# Designing a nanobody against the ParE toxin

The target is the ParE toxin of the type II toxin-antitoxin system parDE, from Bacillota.

Target sequence: MRIEISRQAEKDLAKIEMPIRKRIIKELLDLENSLAGKDIKKLKGEIDRWRLRVGDYHIIMTIDQDKVIILVLHIGHRREIYR

Starting nanobody, numbered sequentially along the chain: QVQLVESGGGLVQAGDSLRLSCAASGRTSIIALVAWFRQAPGKEREFVAAIYWRDGSTYYADSVRGRFTISKDNAKNTVNLRMNSLKSEDTAIYYCAAAVGFDEDDEIPASQFIYWGQGTQVTVSS

Modelled complex:
């Protein structure tokens, strides 16, 4: 799988402090090899929306199996609205 | 998992031109911004120029605007810094750096950059 980061997710990352930002990026890069052992959940009521959790942050993404692409849509703190 | 390798540094005379290159390899699809920083002896690392990978927008420090040009080669995953009208004040180690996050409305501090090259020395003699 290849990770692509949307414009909005780039903005979100720029606002996250460096230690957590590095951790999020490492977890995203690990998905290129395997989804195993990652805190990933398909979101109910959404077509092709997945949530990866890293610490207190949720990463919302799409997974295109045909193109072998994971697109990161946005990144937010889990206390921010979950709906 | 992104590797950056600088090349093109050297010794030149004031008024000369020099071209630095930064080759990016590995998981380069996540790169948002590539920048050049420089550090002269006894000074703090300072921003020189940056290029936004998504749309090619360029950004320059005031001290180099009009003299330096940053560009990218999409086919080779390289970023170039053409340095014209070099001055002794331009003597420094030049570092290529890459960031994954970027907001164009914010400043471009070194702390935004996760991946760094080892640096290439540029020396400008009078």
């Amino acid at each position: 799988m290849r990770i692509e980061i949307s414009r909005q997710a780039e903005k979100d990352l720029a606002k996250i402090e460096m230690p957590i930002r590095k951790r999020i990026i490492k977890e995203l890069l690990d998905l290129e090899n395997s989804l195993a052992g990652k805190d990933i959940k398909k979101l109910k009521g959404e077509i092709d929306r997945w949530r990866l959790r890293v610490g207190d942050y949720h990463i919302i993404m799409t997974i295109d199996q045909d193109k072998v692409i994971i697109l990161v849509l946005h990144i937010g703190h889990r206390r921010e609205i979950y709906r | 998992q992104v590797q950056l390798v600088e090349s093109g540094g050297g010794l030149v005379q004031a008024g000369d031109s020099l071209r630095l290159s930064c080759a990016a390899s590995g998981r380069t699809s996540i790169i948002a911004l590539v920048a050049w920083f420089r550090q002269a002896p006894g000074k703090e690392r300072e921003f020189v120029a940056a290029i936004y990978w998504r749309d090619g927008s360029t950004y320059y420090a005031d001290s180099v605007r009009g003299r330096f040009t940053i560009s990218k080669d999409n086919a080779k995953n390289t970023v170039n810094l053409r340095m014209n009208s070099l001055k002794s004040e331009d003597t420094a180690i030049y570092y290529c750096a890459a960031a994954v996050g970027f907001d164009e409305d914010d400043e471009i501090p070194a702390s935004q950059f996760i991946y760094w090259g080892q640096g290439t020395q540029v020396t400008v003699s009078s």

All structures and binding effects here are computed estimates, and only experiments could confirm them.

## CDR3 along the target's helices

The first design, F113M, is favored by the calculation and becomes the baseline. In CDR3, Phe113 only grazes the target's Met18, and Met113 makes no lasting contact. Elsewhere, the binder's Arg54 picks up the target's Ser6, while its Ile114 loses the target's Lys22. These changes don't clearly explain the gain.

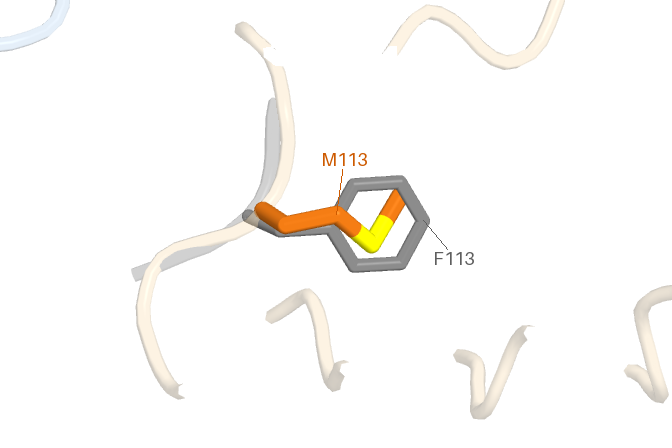
F113M, with no target residue close enough to draw; close-ups show old side chains in gray, new ones in orange and target residues in blue. Throughout, dashed lines are the polar contacts of just the one model drawn; the text follows the consensus of the predictions, so the two can differ.

Next, G101L with D103Y is strongly disfavored. In the baseline, CDR3's Gly101 lies lightly against the target's helical Glu10, Leu13 and Ala14, and Asp103 rests on the target's Lys11. The variant has no reliable binding pose. Either larger side chain could be crowding the helix.

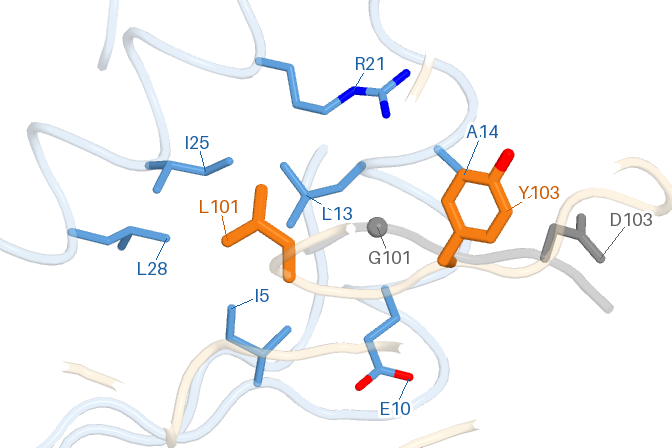
G101L and D103Y overlaid on the earlier pose, with target residues including Glu10, Leu13 and Ala14.

Combining V34M, V100P and I114D also leaves the design heavily disfavored, with no convincing placement on the target. In the baseline, CDR1's Val34 makes no stable contact, while Val100 and Ile114 cover the target's Ile25 and Met18, respectively. Proline might distort CDR3, but the three effects can't be separated.

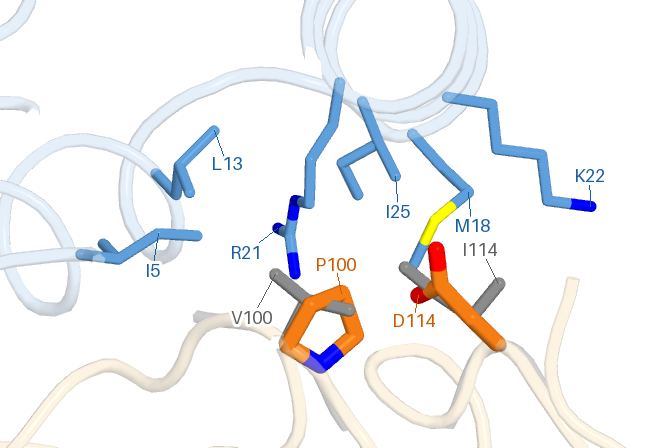
V100P and I114D overlaid on the earlier pose, with target residues including Met18, Arg21 and Ile25.

With E104P, A110P and I114D, the calculation favors the design, and all three carry forward. Asp114 trades contact with the target's Met18 for a salt bridge to Arg21 and packing against Ile25. Pro104 gives up glutamate's salt bridge to the target's Arg7 and just brushes Lys11; position 110 stays out of contact. The binder's Ser29 and Gln112 also lose hydrogen bonds. The new charge pair, or a loop stiffened by proline, may outweigh those losses. Evidently I114D can be tolerated, which points to its companions in the previous design.

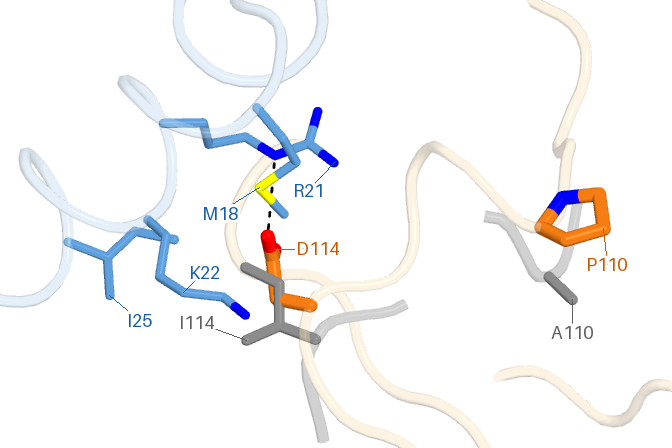
I114D and A110P, with the target's Met18, Arg21, Lys22 and Ile25.

## Around the target's Glu10

R54Y together with V100E is sharply disfavored, and the model cannot settle on a pose. CDR2's Arg54 normally hydrogen-bonds to the target's Ile5 backbone and forms a salt bridge with Glu10, despite lying near the like-charged Arg7. Val100 sits against the target's Leu13 and Ile25. Losing the salt bridge and pushing a charge onto that hydrophobic patch are both plausible costs.

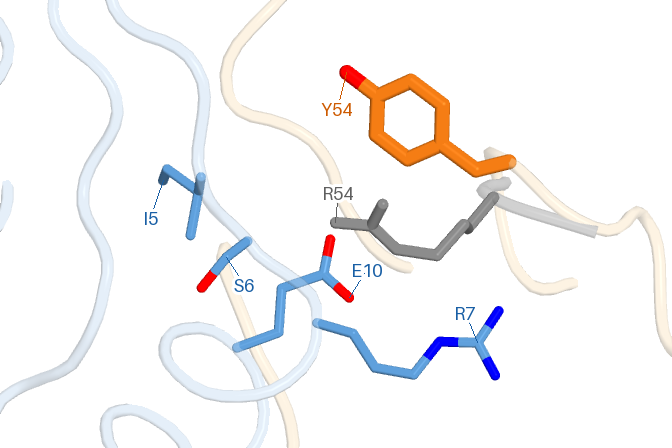
R54Y overlaid on the earlier pose, with the target's Ile5, Ser6, Arg7 and Glu10.

The calculation strongly disfavors G101E plus F102A, again finding no dependable pose. Glu101 would bring bulk and negative charge beside the target's Glu10. Phe102 bonds to Glu10 backbone to backbone, which alanine could also do, though the ring may help shape the loop.

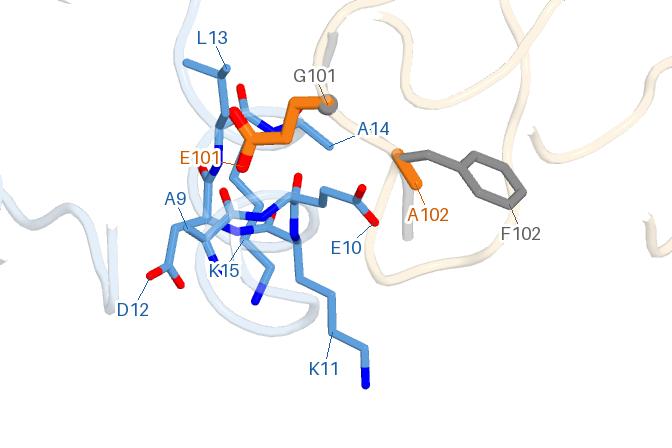
G101E and F102A overlaid on the earlier pose, with target residues including Glu10, Leu13 and Ala14.

Two reversions, P110A and M113F, come out about even, so the baseline stays. Neither residue at 110 holds the target, and Phe113 merely skims its Arg21. Unless the effects cancel, these positions matter little here, suggesting that E104P or I114D drove the earlier three-substitution gain.

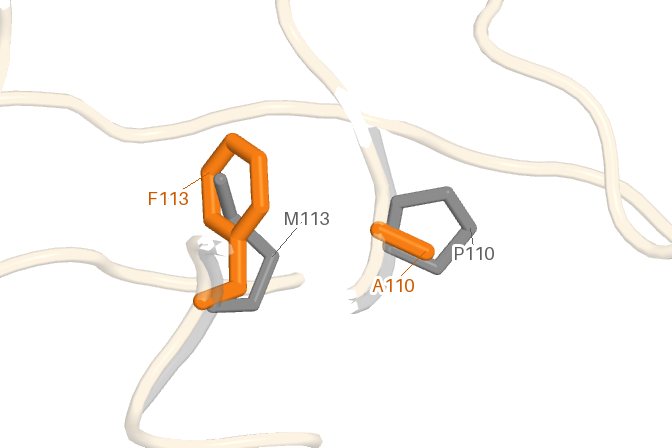
M113F and P110A, with no target residue near enough to show.

A32S paired with F102I is disfavored by a wide margin. In CDR1, Ser32 lies against the target's Glu10 as alanine did, but Ile102 loses the backbone hydrogen bond to that residue. New hydrogen bonds from the binder's Tyr52 and Gly101, to the target's Arg7 and Arg21 respectively, apparently don't compensate. Either substitution could be responsible.

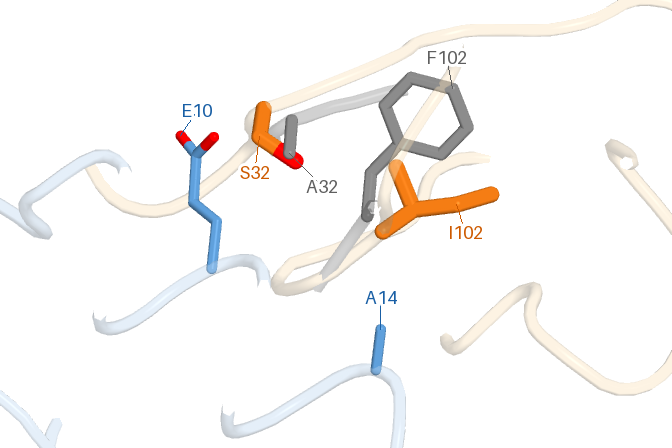
F102I and A32S, with the target's Glu10 and Ala14.

On its own, A32L is strongly disfavored and yields no trustworthy pose. Ala32 fits directly against the target's Glu10, so leucine probably needs more room than is available and could disturb the polar contacts around that glutamate.

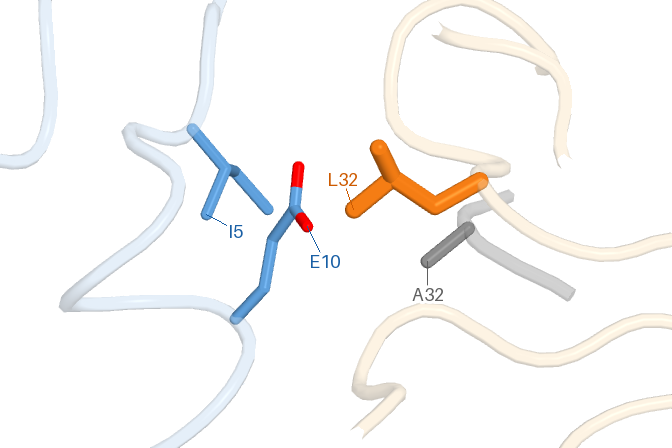
A32L overlaid on the earlier pose, with the target's Ile5 and Glu10.

S57T is neither favored nor disfavored, and is not kept. Neither serine nor threonine at this CDR2 position engages the target steadily, so the extra methyl group likely has little to affect.

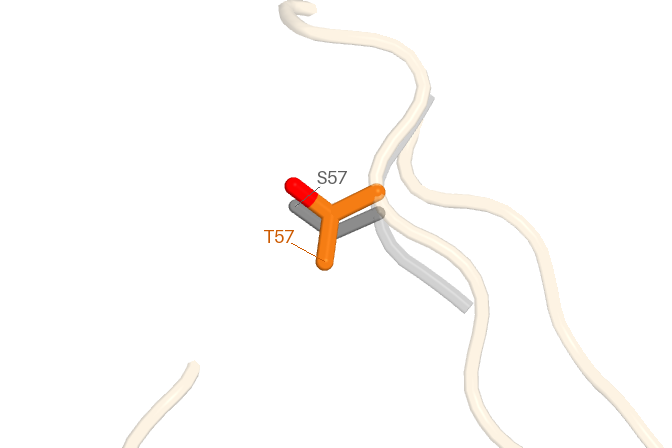
S57T, with no target residue within drawing range.

## The patch around the target's Leu13

A design carrying R27K, V100W and S111E is heavily disfavored. In CDR1, Lys27 keeps the salt bridge to the target's Glu32 and the packing on Leu29, but loses arginine's hydrogen bond to the Leu29 backbone. Trp100 reaches beyond the target's Leu13 and Ile25 to Leu28 and Leu29, and Glu111's backbone bonds to Arg21. Broader contact need not mean a better fit: tryptophan may be too large, though its effect isn't isolated.

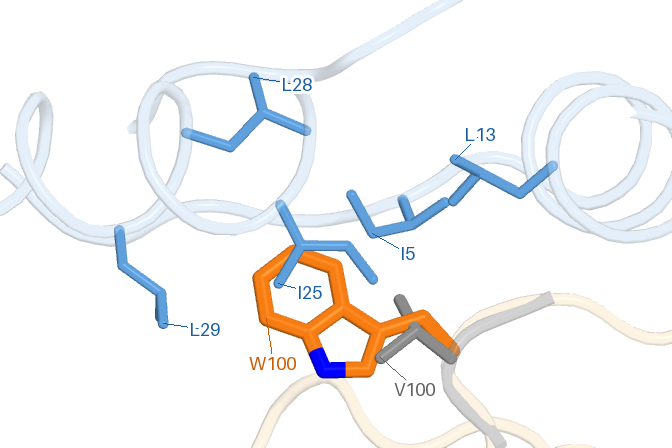
V100W, with the target's Ile5, Leu13, Ile25, Leu28 and Leu29.

G101S alone is strongly disfavored by the calculation. Serine presses against the target's Leu13 and Ala14, which glycine only brushes. Even this small side chain may crowd the helix, or the loop may need backbone angles that only glycine adopts easily.

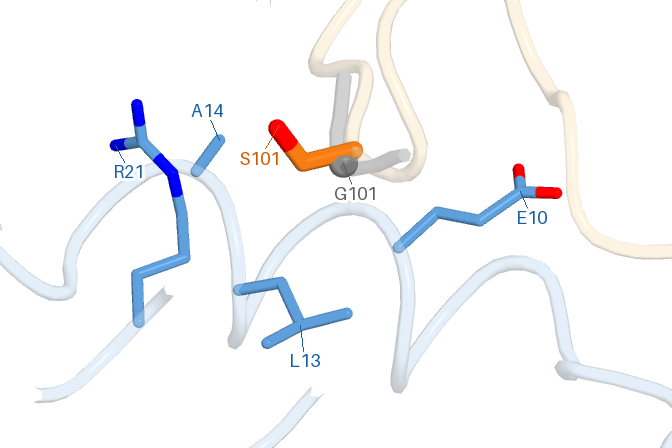
G101S, with the target's Glu10, Leu13, Ala14 and Arg21.

G101K is also severely disfavored, with no credible pose. Lysine could in principle pair with the target's Glu10, yet hydrophobic, acidic, small polar and basic replacements have all appeared in much poorer designs. Space or backbone geometry explains that better than charge.

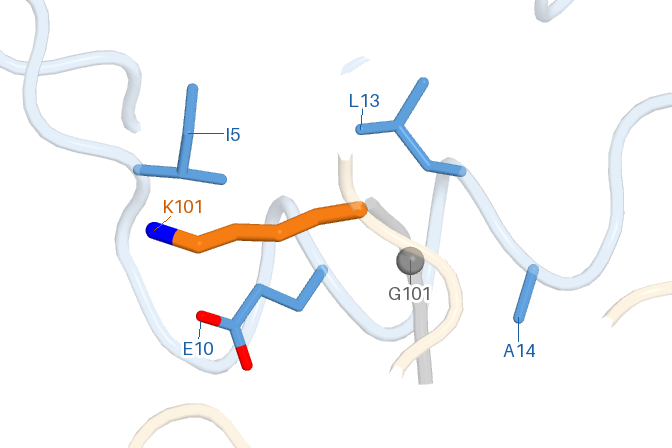
G101K overlaid on the earlier pose, with the target's Ile5, Glu10, Leu13 and Ala14.

## CDR3 near the target's Ala14 and Lys15

Introducing D106R and P109V gives a design the calculation favors, and both join the baseline. Arg106 lies against the target's Lys15, whereas aspartate had no consistent contact. Both residues are positive, so any benefit presumably comes from packing their long side chains. Position 109 stays out of contact, but replacing proline could relax the loop, so neither substitution can take sole credit.

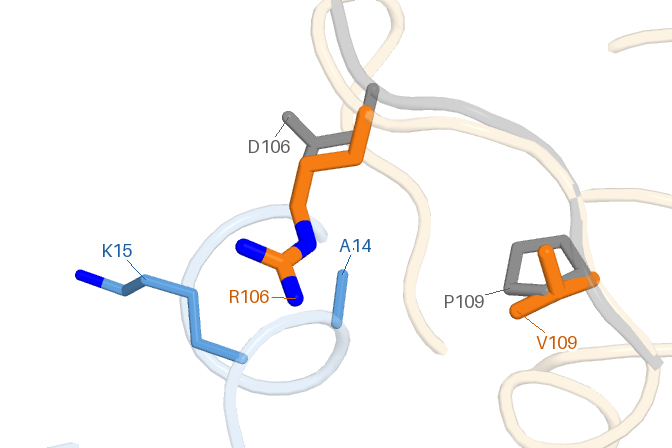
D106R and P109V, with the target's Ala14 and Lys15.

F102I returns alongside Q112R, and the pair is strongly disfavored. This time Ile102 keeps the backbone bond to the target's Glu10. Arg112 hydrogen-bonds to the target's Ala14 backbone, which glutamine only approached, and Arg21's backbone partner on the binder switches from Ser111 to Gly101. These contacts don't explain so large a drop. Phenylalanine's shape may matter, or Arg112 may be repelled by the target's Arg21.

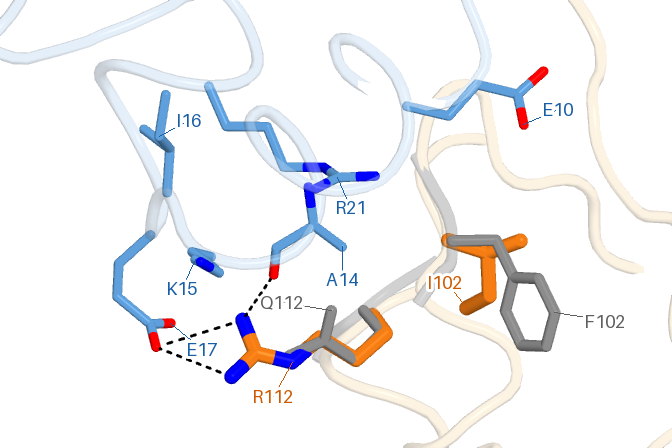
F102I and Q112R, with target residues including Glu10, Ala14 and Arg21.

## CDR2, CDR1 and the base of CDR3

The single substitution Y52F is disfavored by a large margin. CDR2's Tyr52 hydrogen-bonds to the target's Arg7 and Glu10 and also leans on Glu10. Phenylalanine lacks only the hydroxyl, yet keeps no stable contact, suggesting that this group anchors the ring among the charged side chains.

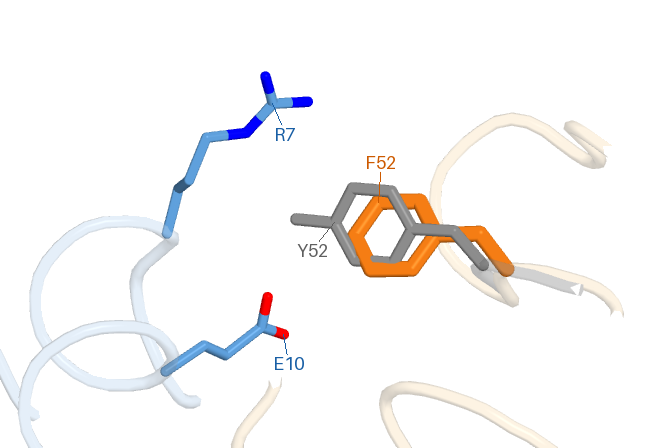
Y52F, with the target's Arg7 and Glu10.

The calculation heavily disfavors S29D with M113L. CDR1's Ser29 had light contact with the target's Ile3, and Met113 with its Met18 and Arg21; neither replacement keeps these. The pose shifts, taking Arg27 off the target's Leu29 and Asp114 off its Ile25. A charge beside hydrophobic Ile3 might trigger the move, but Leu113 could contribute.

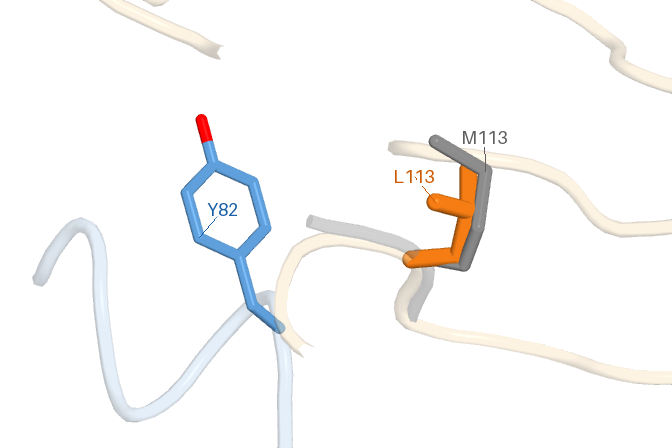
M113L, with the old binder overlaid on the new pose and the target's Tyr82 drawn.

D103Q with D114N is disfavored, though less severely. Gln103 only loosely meets the target's Lys11, Ala14 and Lys15. Asn114 loses the salt bridge to the target's Arg21 and moves from Ile25 to Met18. The binder's Ser29 regains a hydrogen bond to the target's Ile3 backbone, but Val100 loses Leu13 and Ser111 loses Arg21. Removing negative charges from beside this basic surface is a likely cost.

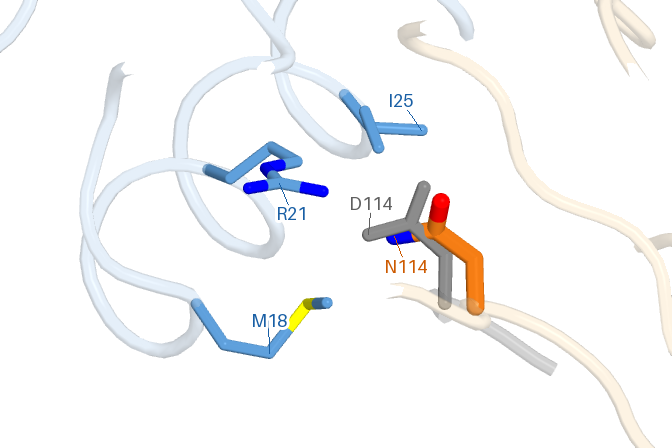
D114N, with the target's Met18, Arg21 and Ile25.

## The whole interface

The best design carries E104P, D106R, P109V, A110P, F113M and I114D, all in CDR3. The calculation strongly favors it over the starting nanobody and models its interface with confidence.

Final sequence: QVQLVESGGGLVQAGDSLRLSCAASGRTSIIALVAWFRQAPGKEREFVAAIYWRDGSTYYADSVRGRFTISKDNAKNTVNLRMNSLKSEDTAIYYCAAAVGFDPDREIVPSQMDYWGQGTQVTVSS

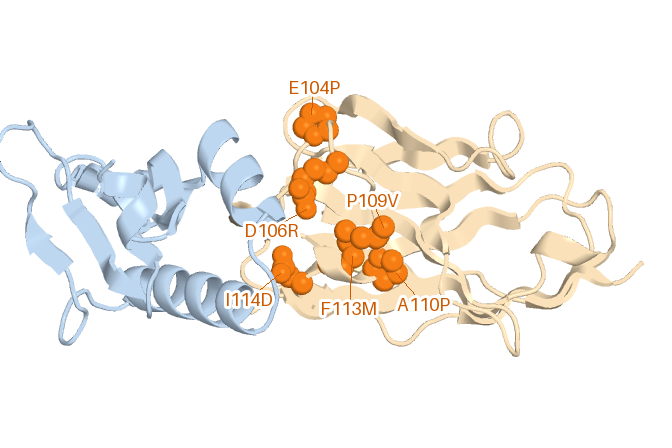
The final complex, with the target in pale blue, the binder in pale orange and side chains that differ from the start as orange spheres.

The predictions favor a binder that surrounds the target's Glu10, with a hydroxyl from Tyr52, a positive charge from Arg54, a small Ala32 and the backbone of Phe102. Hydrophobic side chains of modest size suit the neighboring surface: Ile30 against the target's Ile3, Ile5 and Leu29, and Val100 against Leu13 and Ile25. Arg27 holds the target's Leu29 and Glu32 at one edge.

Along the basic surface, the favored arrangement puts Asp114 and the Ser111 backbone on the target's Arg21, Asp103 on Lys11 and Arg106 on Lys15, although these preferences come from combined substitutions. Binder positions 57 and 110 appear more forgiving.

The clearest things to avoid, by these predictions, are any side chain at 101, bulk at 32 and loss of the Tyr52 hydroxyl. Replacing Val100 or Phe102 also looks risky, though neither was changed alone.